# Fitting a minibinder to a lipocalin-like protein

A phenylalanine sits on a strand of our target, a lipocalin-like domain-containing protein from Cytophagales, with its backbone available for hydrogen bonding. Nearby, helices and loops present a mix of charged, polar and hydrophobic side chains.

Target sequence: MKAILQKTTRCWLPLGAALLLGTAARAQVLPGLVGQWEAYEIGFTVSETVPDSVRERLNDPQTADLNHGIAEGTAQLRVEFRADGGYRFTVMRGEEVVQNEIGSYSVSKNRLQASSPTSRNGSSFDGHQIRKLSRRVLVLAFPVGEDMPGVEEEIEYRRVK

The starting minibinder, 63 residues long: MEYHIYEDGKLVKIFYDDDVTDEEIDEYLLEKGVKYYKMEVRDKNGNLVRIFNRYVFDYRKRR

Every structure and binding outcome here was a computed estimate, and none was measured.

In the starting model, binder strand 4 paired with that phenylalanine, target F44, while strand 3 faced the target stretch from R55 to A64. Each candidate added edits to the baseline, meaning the best binder design up to that point.

## Strands 3 and 4 against the target's helices

Y36N was predicted to be highly detrimental to binding relative to the baseline. On binder strand 3, Y36 had hydrogen-bonded to target N59 and rested against target N59, P61 and A64. With asparagine, the binder could not be placed reliably. Asparagine can form hydrogen bonds too, but it probably lacked the reach and surface to cover this patch.

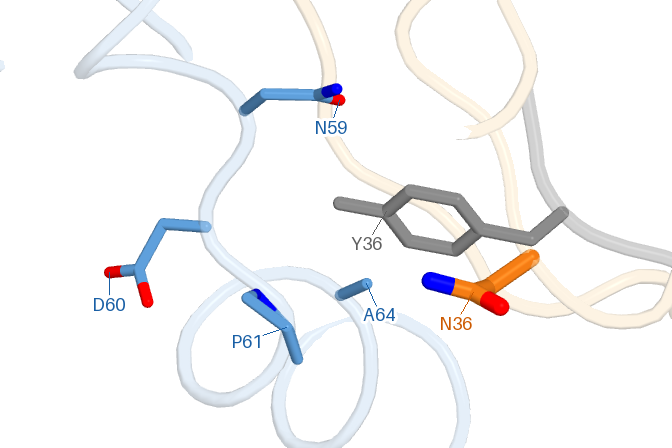
Y36N, with the old side chain in gray, the new one in orange, and target N59, D60, P61 and A64 in blue. These views use one predicted model apiece and draw its polar contacts as dashes; only those that persist from model to model count as bonds in the text.

M39Y gave weaker predicted binding than the baseline. M39, also on strand 3, had made no consistent contact with the target, and the tyrosine version yielded no dependable complex. The contacts did not explain this loss.

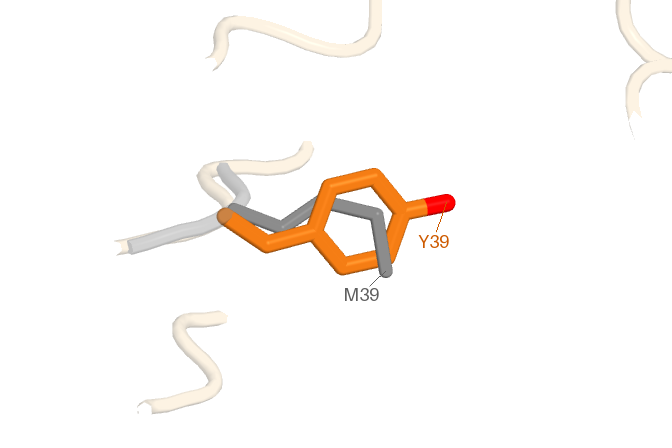
M39Y, with no target residue near enough to be drawn.

In the E40D+F57L candidate, modelled recognition of the target was poorer. E40 on strand 3 had formed a salt bridge with target R55, while F57, in the loop after strand 4, had leaned on target H68 and E72. Both side chains shrank and the binding arrangement became uncertain, so this candidate alone could not assign the blame.

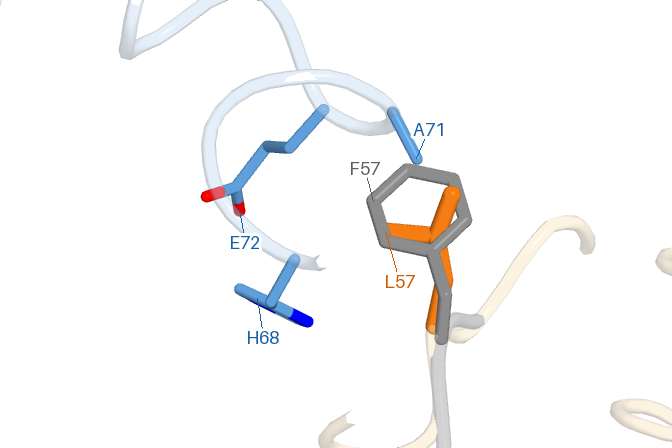
F57L beside target H68, A71 and E72.

N53D was expected to harm binding severely compared with the baseline. From strand 4, N53 had touched target N59 and hydrogen-bonded to the backbone of target D60. No convincing complex emerged with aspartate. It has nearly the same shape as asparagine, so the likely problems were the loss of a hydrogen-bond donor and a new negative charge near target D60.

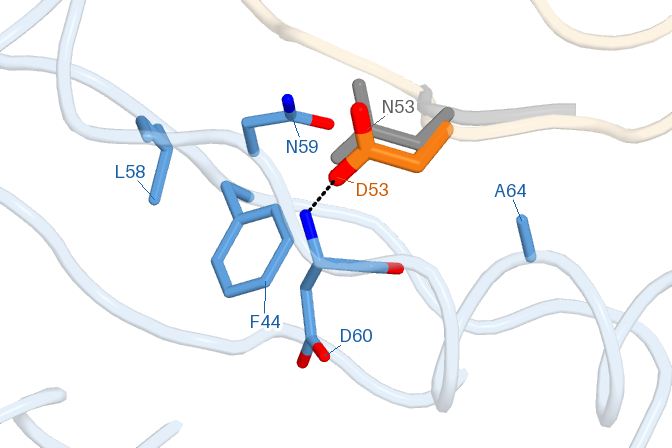
N53D among target F44, L58, N59, D60 and A64.

E40D alone came out far weaker than the baseline in the prediction. The charge stayed the same, yet the binder no longer had a well-defined position on the target. Glutamate had both paired with target R55 and lain against it, and an acid shorter by one carbon may have been unable to do the same.

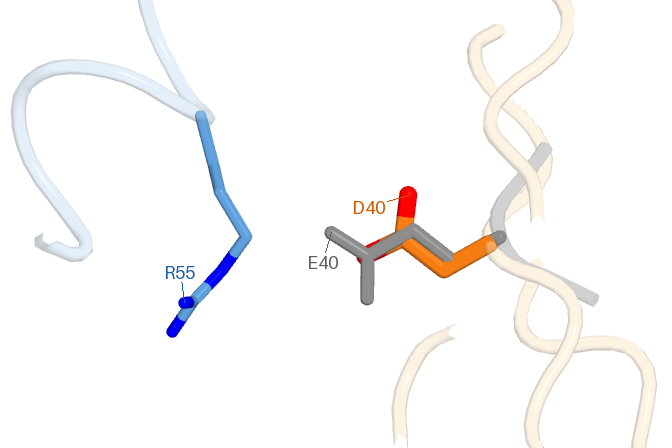
E40D next to target R55.

With L48Q+I51Y, computed recognition was much poorer. L48, in the loop before strand 4, had nestled against target V46 and R55. I51 had made the backbone pairing with target F44 and touched target L58. Making one hydrophobic residue polar and the other bulky left no trustworthy complex, and either edit could have been responsible.

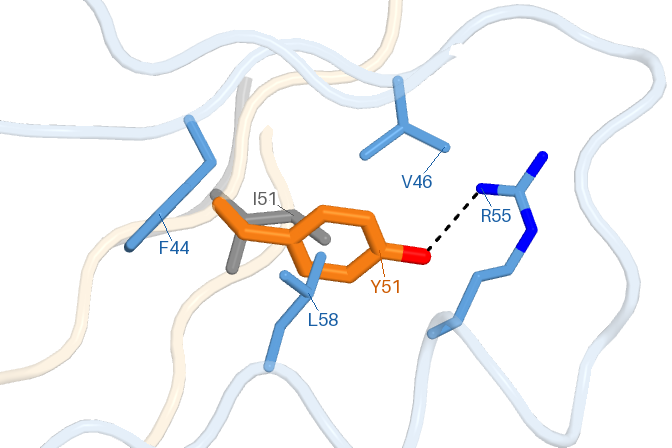
I51Y with target F44, V46, R55 and L58.

K38A was predicted to be detrimental relative to the baseline, which was still the starting design. On strand 3, K38 had hydrogen-bonded to the backbone of target R55, E56 and L58 and lain along L58. Alanine removed both the amine and most of the carbon chain, and the binder's placement became unclear.

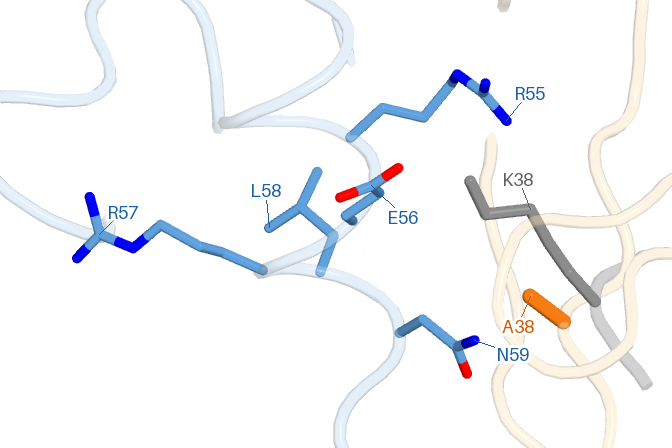
K38A facing the target stretch from R55 to N59.

## Around target E41 and N59

R54G gave stronger predicted binding than the baseline and was carried forward. On strand 4, R54 had formed a salt bridge with target E41, whereas glycine only grazed target A64.

Contacts shifted elsewhere too. Binder V49 gained a backbone pairing with target V46, binder Y36 bonded to the backbone of target D60, and binder K38 settled against target N59. Meanwhile, K38 lost its bonds to target E56 and L58, and binder F52 left target I42. The binder may have reseated itself, with the longer strand pairing outweighing the lost salt bridge.

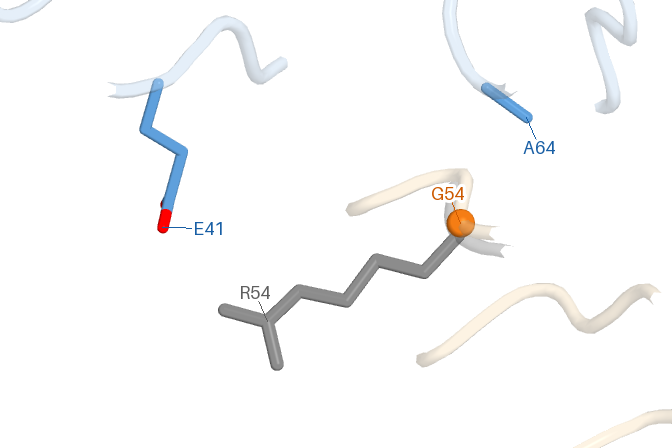
R54G with target E41 and A64.

In the K38M candidate, modelled recognition was better, and the edit joined the baseline. Lysine had still bonded to the backbone of target R55, but had also held a positive charge near that arginine. Methionine kept only the contact with target N59. Given the earlier loss with alanine, the position seemed to benefit from a long side chain without needing the charge.

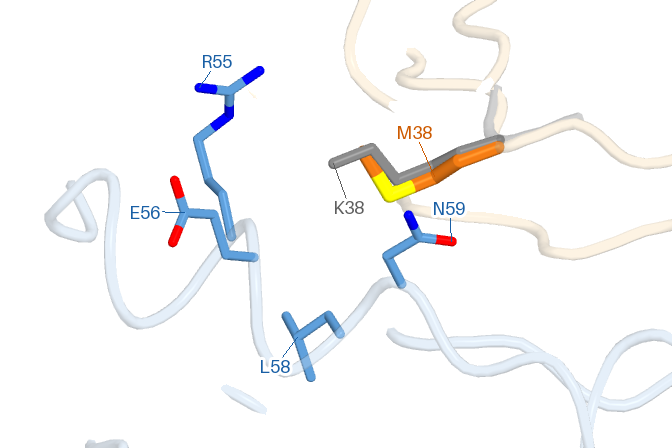
K38M near target R55, E56, L58 and N59.

V49W+F52L was expected to impair binding relative to the baseline and was dropped. On strand 4, W49 preserved the backbone pairing with target V46. L52 still touched target E41 but lost the phenylalanine's contact with target N67, while binder R50 picked up target T45. Either the missing ring or the bulky tryptophan could have caused the decline.

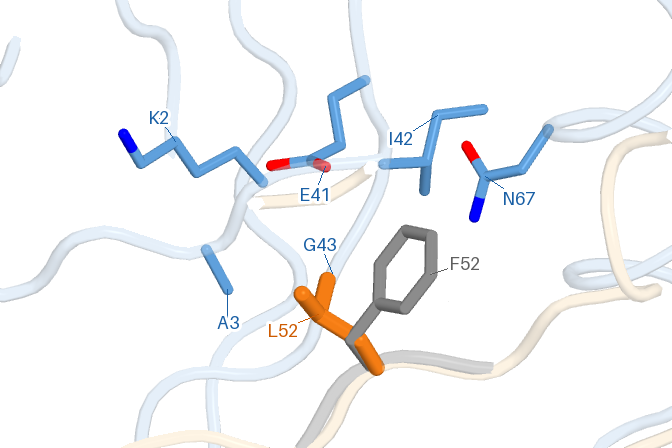
F52L with nearby target residues, including E41, I42, G43 and N67.

Y36R was computed to bind more strongly than the baseline and was kept. Arginine retained the hydrogen bond to target N59 and the contacts with target P61 and A64, though it gave up the packing against N59 and the bond to the target D60 backbone. Like tyrosine, and unlike asparagine, it was apparently long enough to span the patch. The contacts alone did not explain the gain, although positive charge might have suited the nearby target D60 and D65.

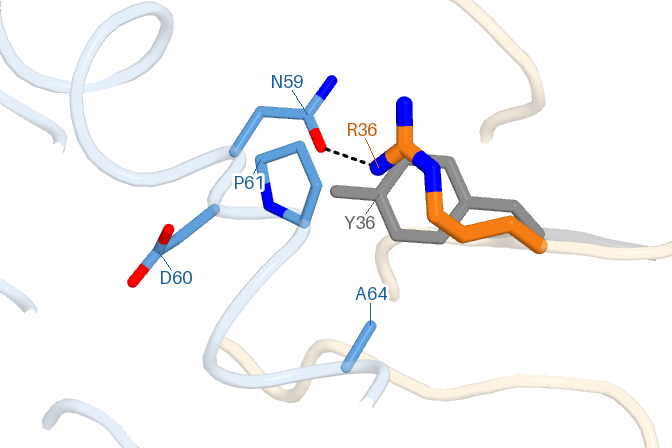
Y36R against target N59, D60, P61 and A64.

## Strand 4 and the binder's loops

With N53Y, predicted recognition was far poorer. In this baseline, N53 hydrogen-bonded to the backbone of target L58 and D60 and was surrounded by target N59, D60, T63 and A64, while its own backbone bonded to target N67. Tyrosine produced no credible complex. Its ring probably could neither fit the niche nor reproduce the amide's bonds.

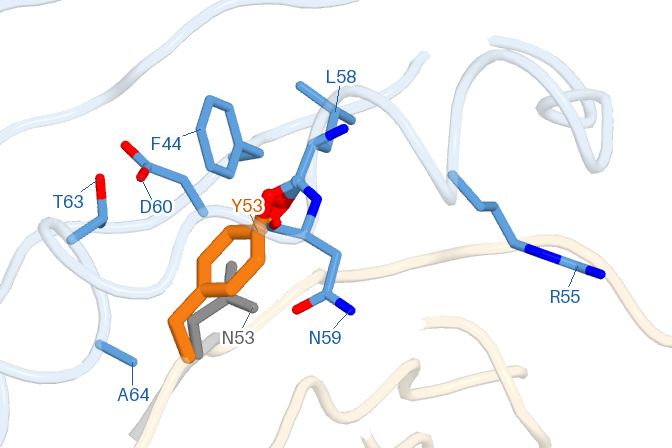
N53Y among target residues including L58, N59, D60, T63 and A64.

K35E+F57I was predicted to benefit binding, and both edits entered the baseline. Binder loop position 35 made no lasting target contact as either lysine or glutamate. F57 had by then been resting on target A71 and E72, whereas isoleucine merely brushed A71. The contacts offered no clear reason for the gain, and neither edit could be credited alone.

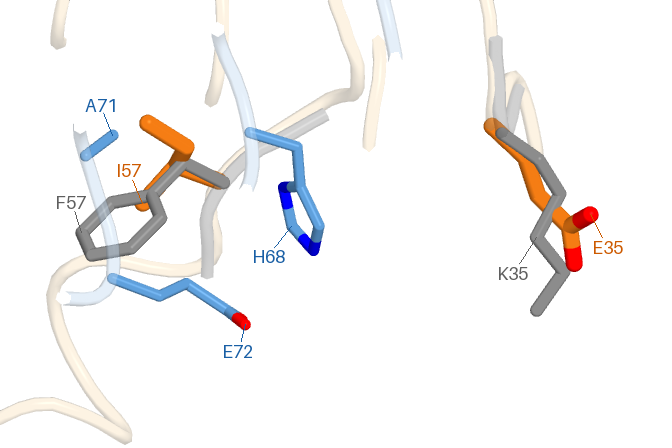
K35E+F57I, with target H68, A71 and E72.

Y6F+L48E came out weaker than the baseline in the model. On strand 1, F6 pressed against target R55, which tyrosine had only skimmed. E48 lost the leucine's contact with target R55 and scarcely reached target V46.

Elsewhere, binder M38 gained contacts with target R55 and L58, and binder E40 with target V50. Binder R50, I51 and N53 lost contacts with target E41, L58 and N59, respectively. Putting a charge at a hydrophobic contact was a plausible cause of the decline, but L48E was never tested alone.

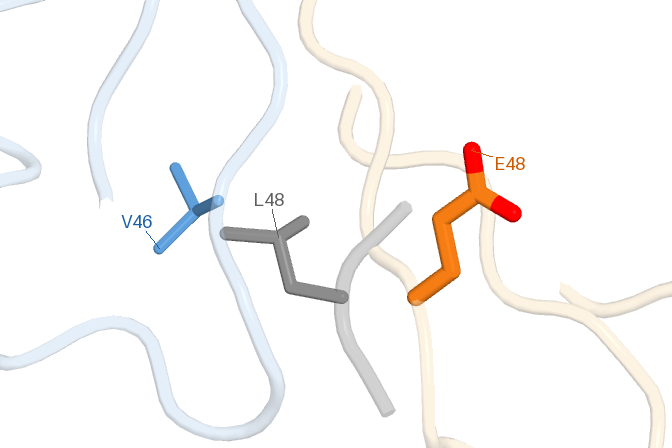
L48E near target V46, with the old binder laid onto the new pose.

In the M38A+N53Y candidate, computed recognition was much poorer. Alanine removed the chain that had met target N59, tyrosine replaced the closely fitted asparagine, and no reliable arrangement was found. N53Y had already caused a large loss by itself, so any added cost of M38A could not be separated out.

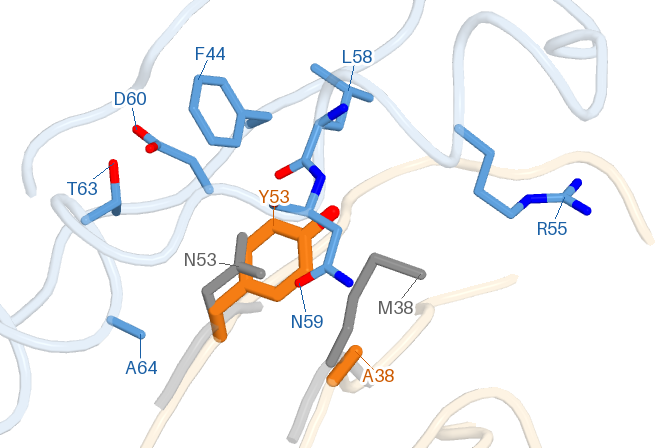
M38A+N53Y with target residues including R55, L58, N59 and D60.

R62K was expected to be neutral for binding relative to the baseline and was not carried forward. Near the binder's C-terminus, arginine had made only glancing contact with target E72, while lysine hydrogen-bonded to the backbone of target A71. Exchanging positive side chains at this edge apparently mattered little.

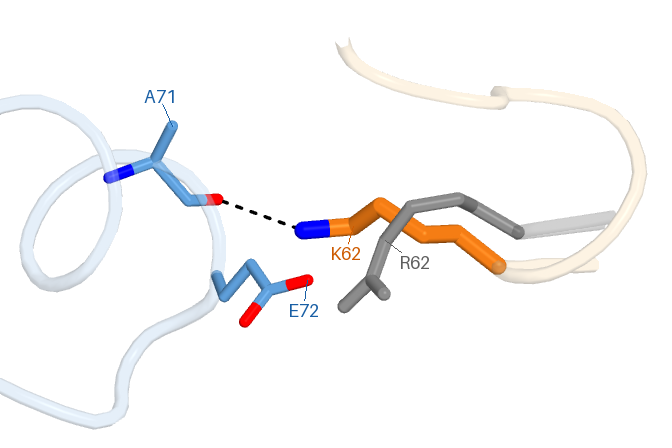
R62K beside target A71 and E72.

I51T gave far weaker predicted binding than the baseline. I51 had paired with the backbone of target F44 while its side chain lay against target F44 and L58. With threonine, the binder had no settled position. Both residues are beta-branched and suit strands, so the loss probably reflected threonine's smaller, more polar side chain.

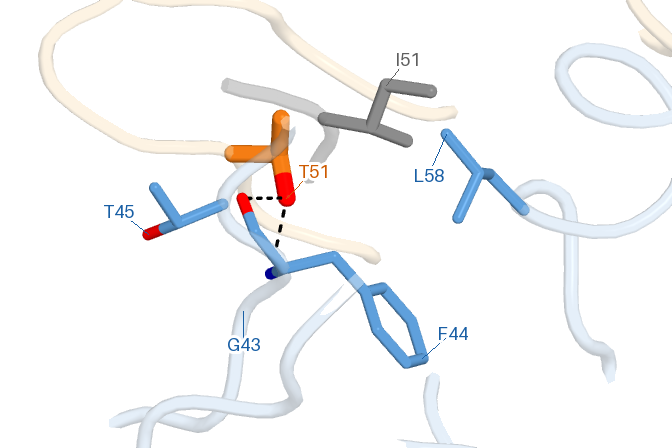
I51T with target G43, F44, T45 and L58.

## The whole interface

The best design carried K35E+Y36R+K38M+R54G+F57I. It was predicted to bind far better than the starting design, with a confidently modelled interface.

Final sequence: MEYHIYEDGKLVKIFYDDDVTDEEIDEYLLEKGVERYMMEVRDKNGNLVRIFNGYVIDYRKRR

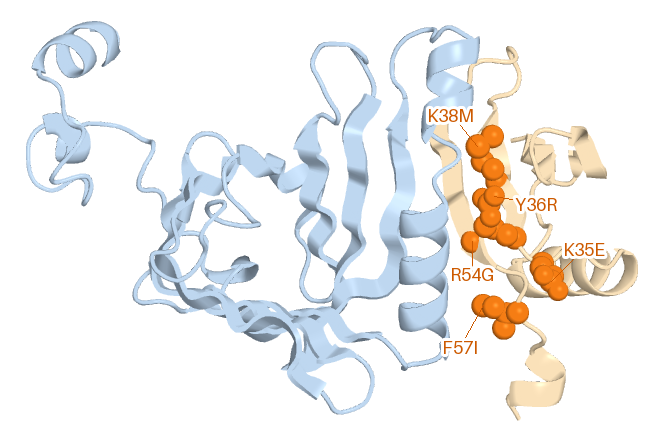
The final complex, with the target in pale blue, the binder in pale orange and the side chains that differ from the start as orange spheres.

The predictions favored a binder strand paired with the target's own, with binder V49 and I51 bonding to the backbone of target V46 and F44. Hydrophobic side chains at binder positions 48, 51 and 52 accompanied that pairing, and binder R50 formed salt bridges with target E41 and E154. Further along, the models preferred asparagine at binder position 53 for the niche around target D60, while binder Y55, which was never varied, covered target A64, D65 and H68.

On binder strand 3, the predictions favored reach: a long hydrogen-bond donor at 36, a long uncharged side chain at 38, and glutamate at 40 to meet target R55. Glycine was preferred to arginine at binder position 54, despite the salt bridge it cost. By these predictions, the changes to avoid in the binder were short side chains at 36, 38 or 40, tyrosine at 39, a small polar residue at 51, and an acid or a bulky ring at 53.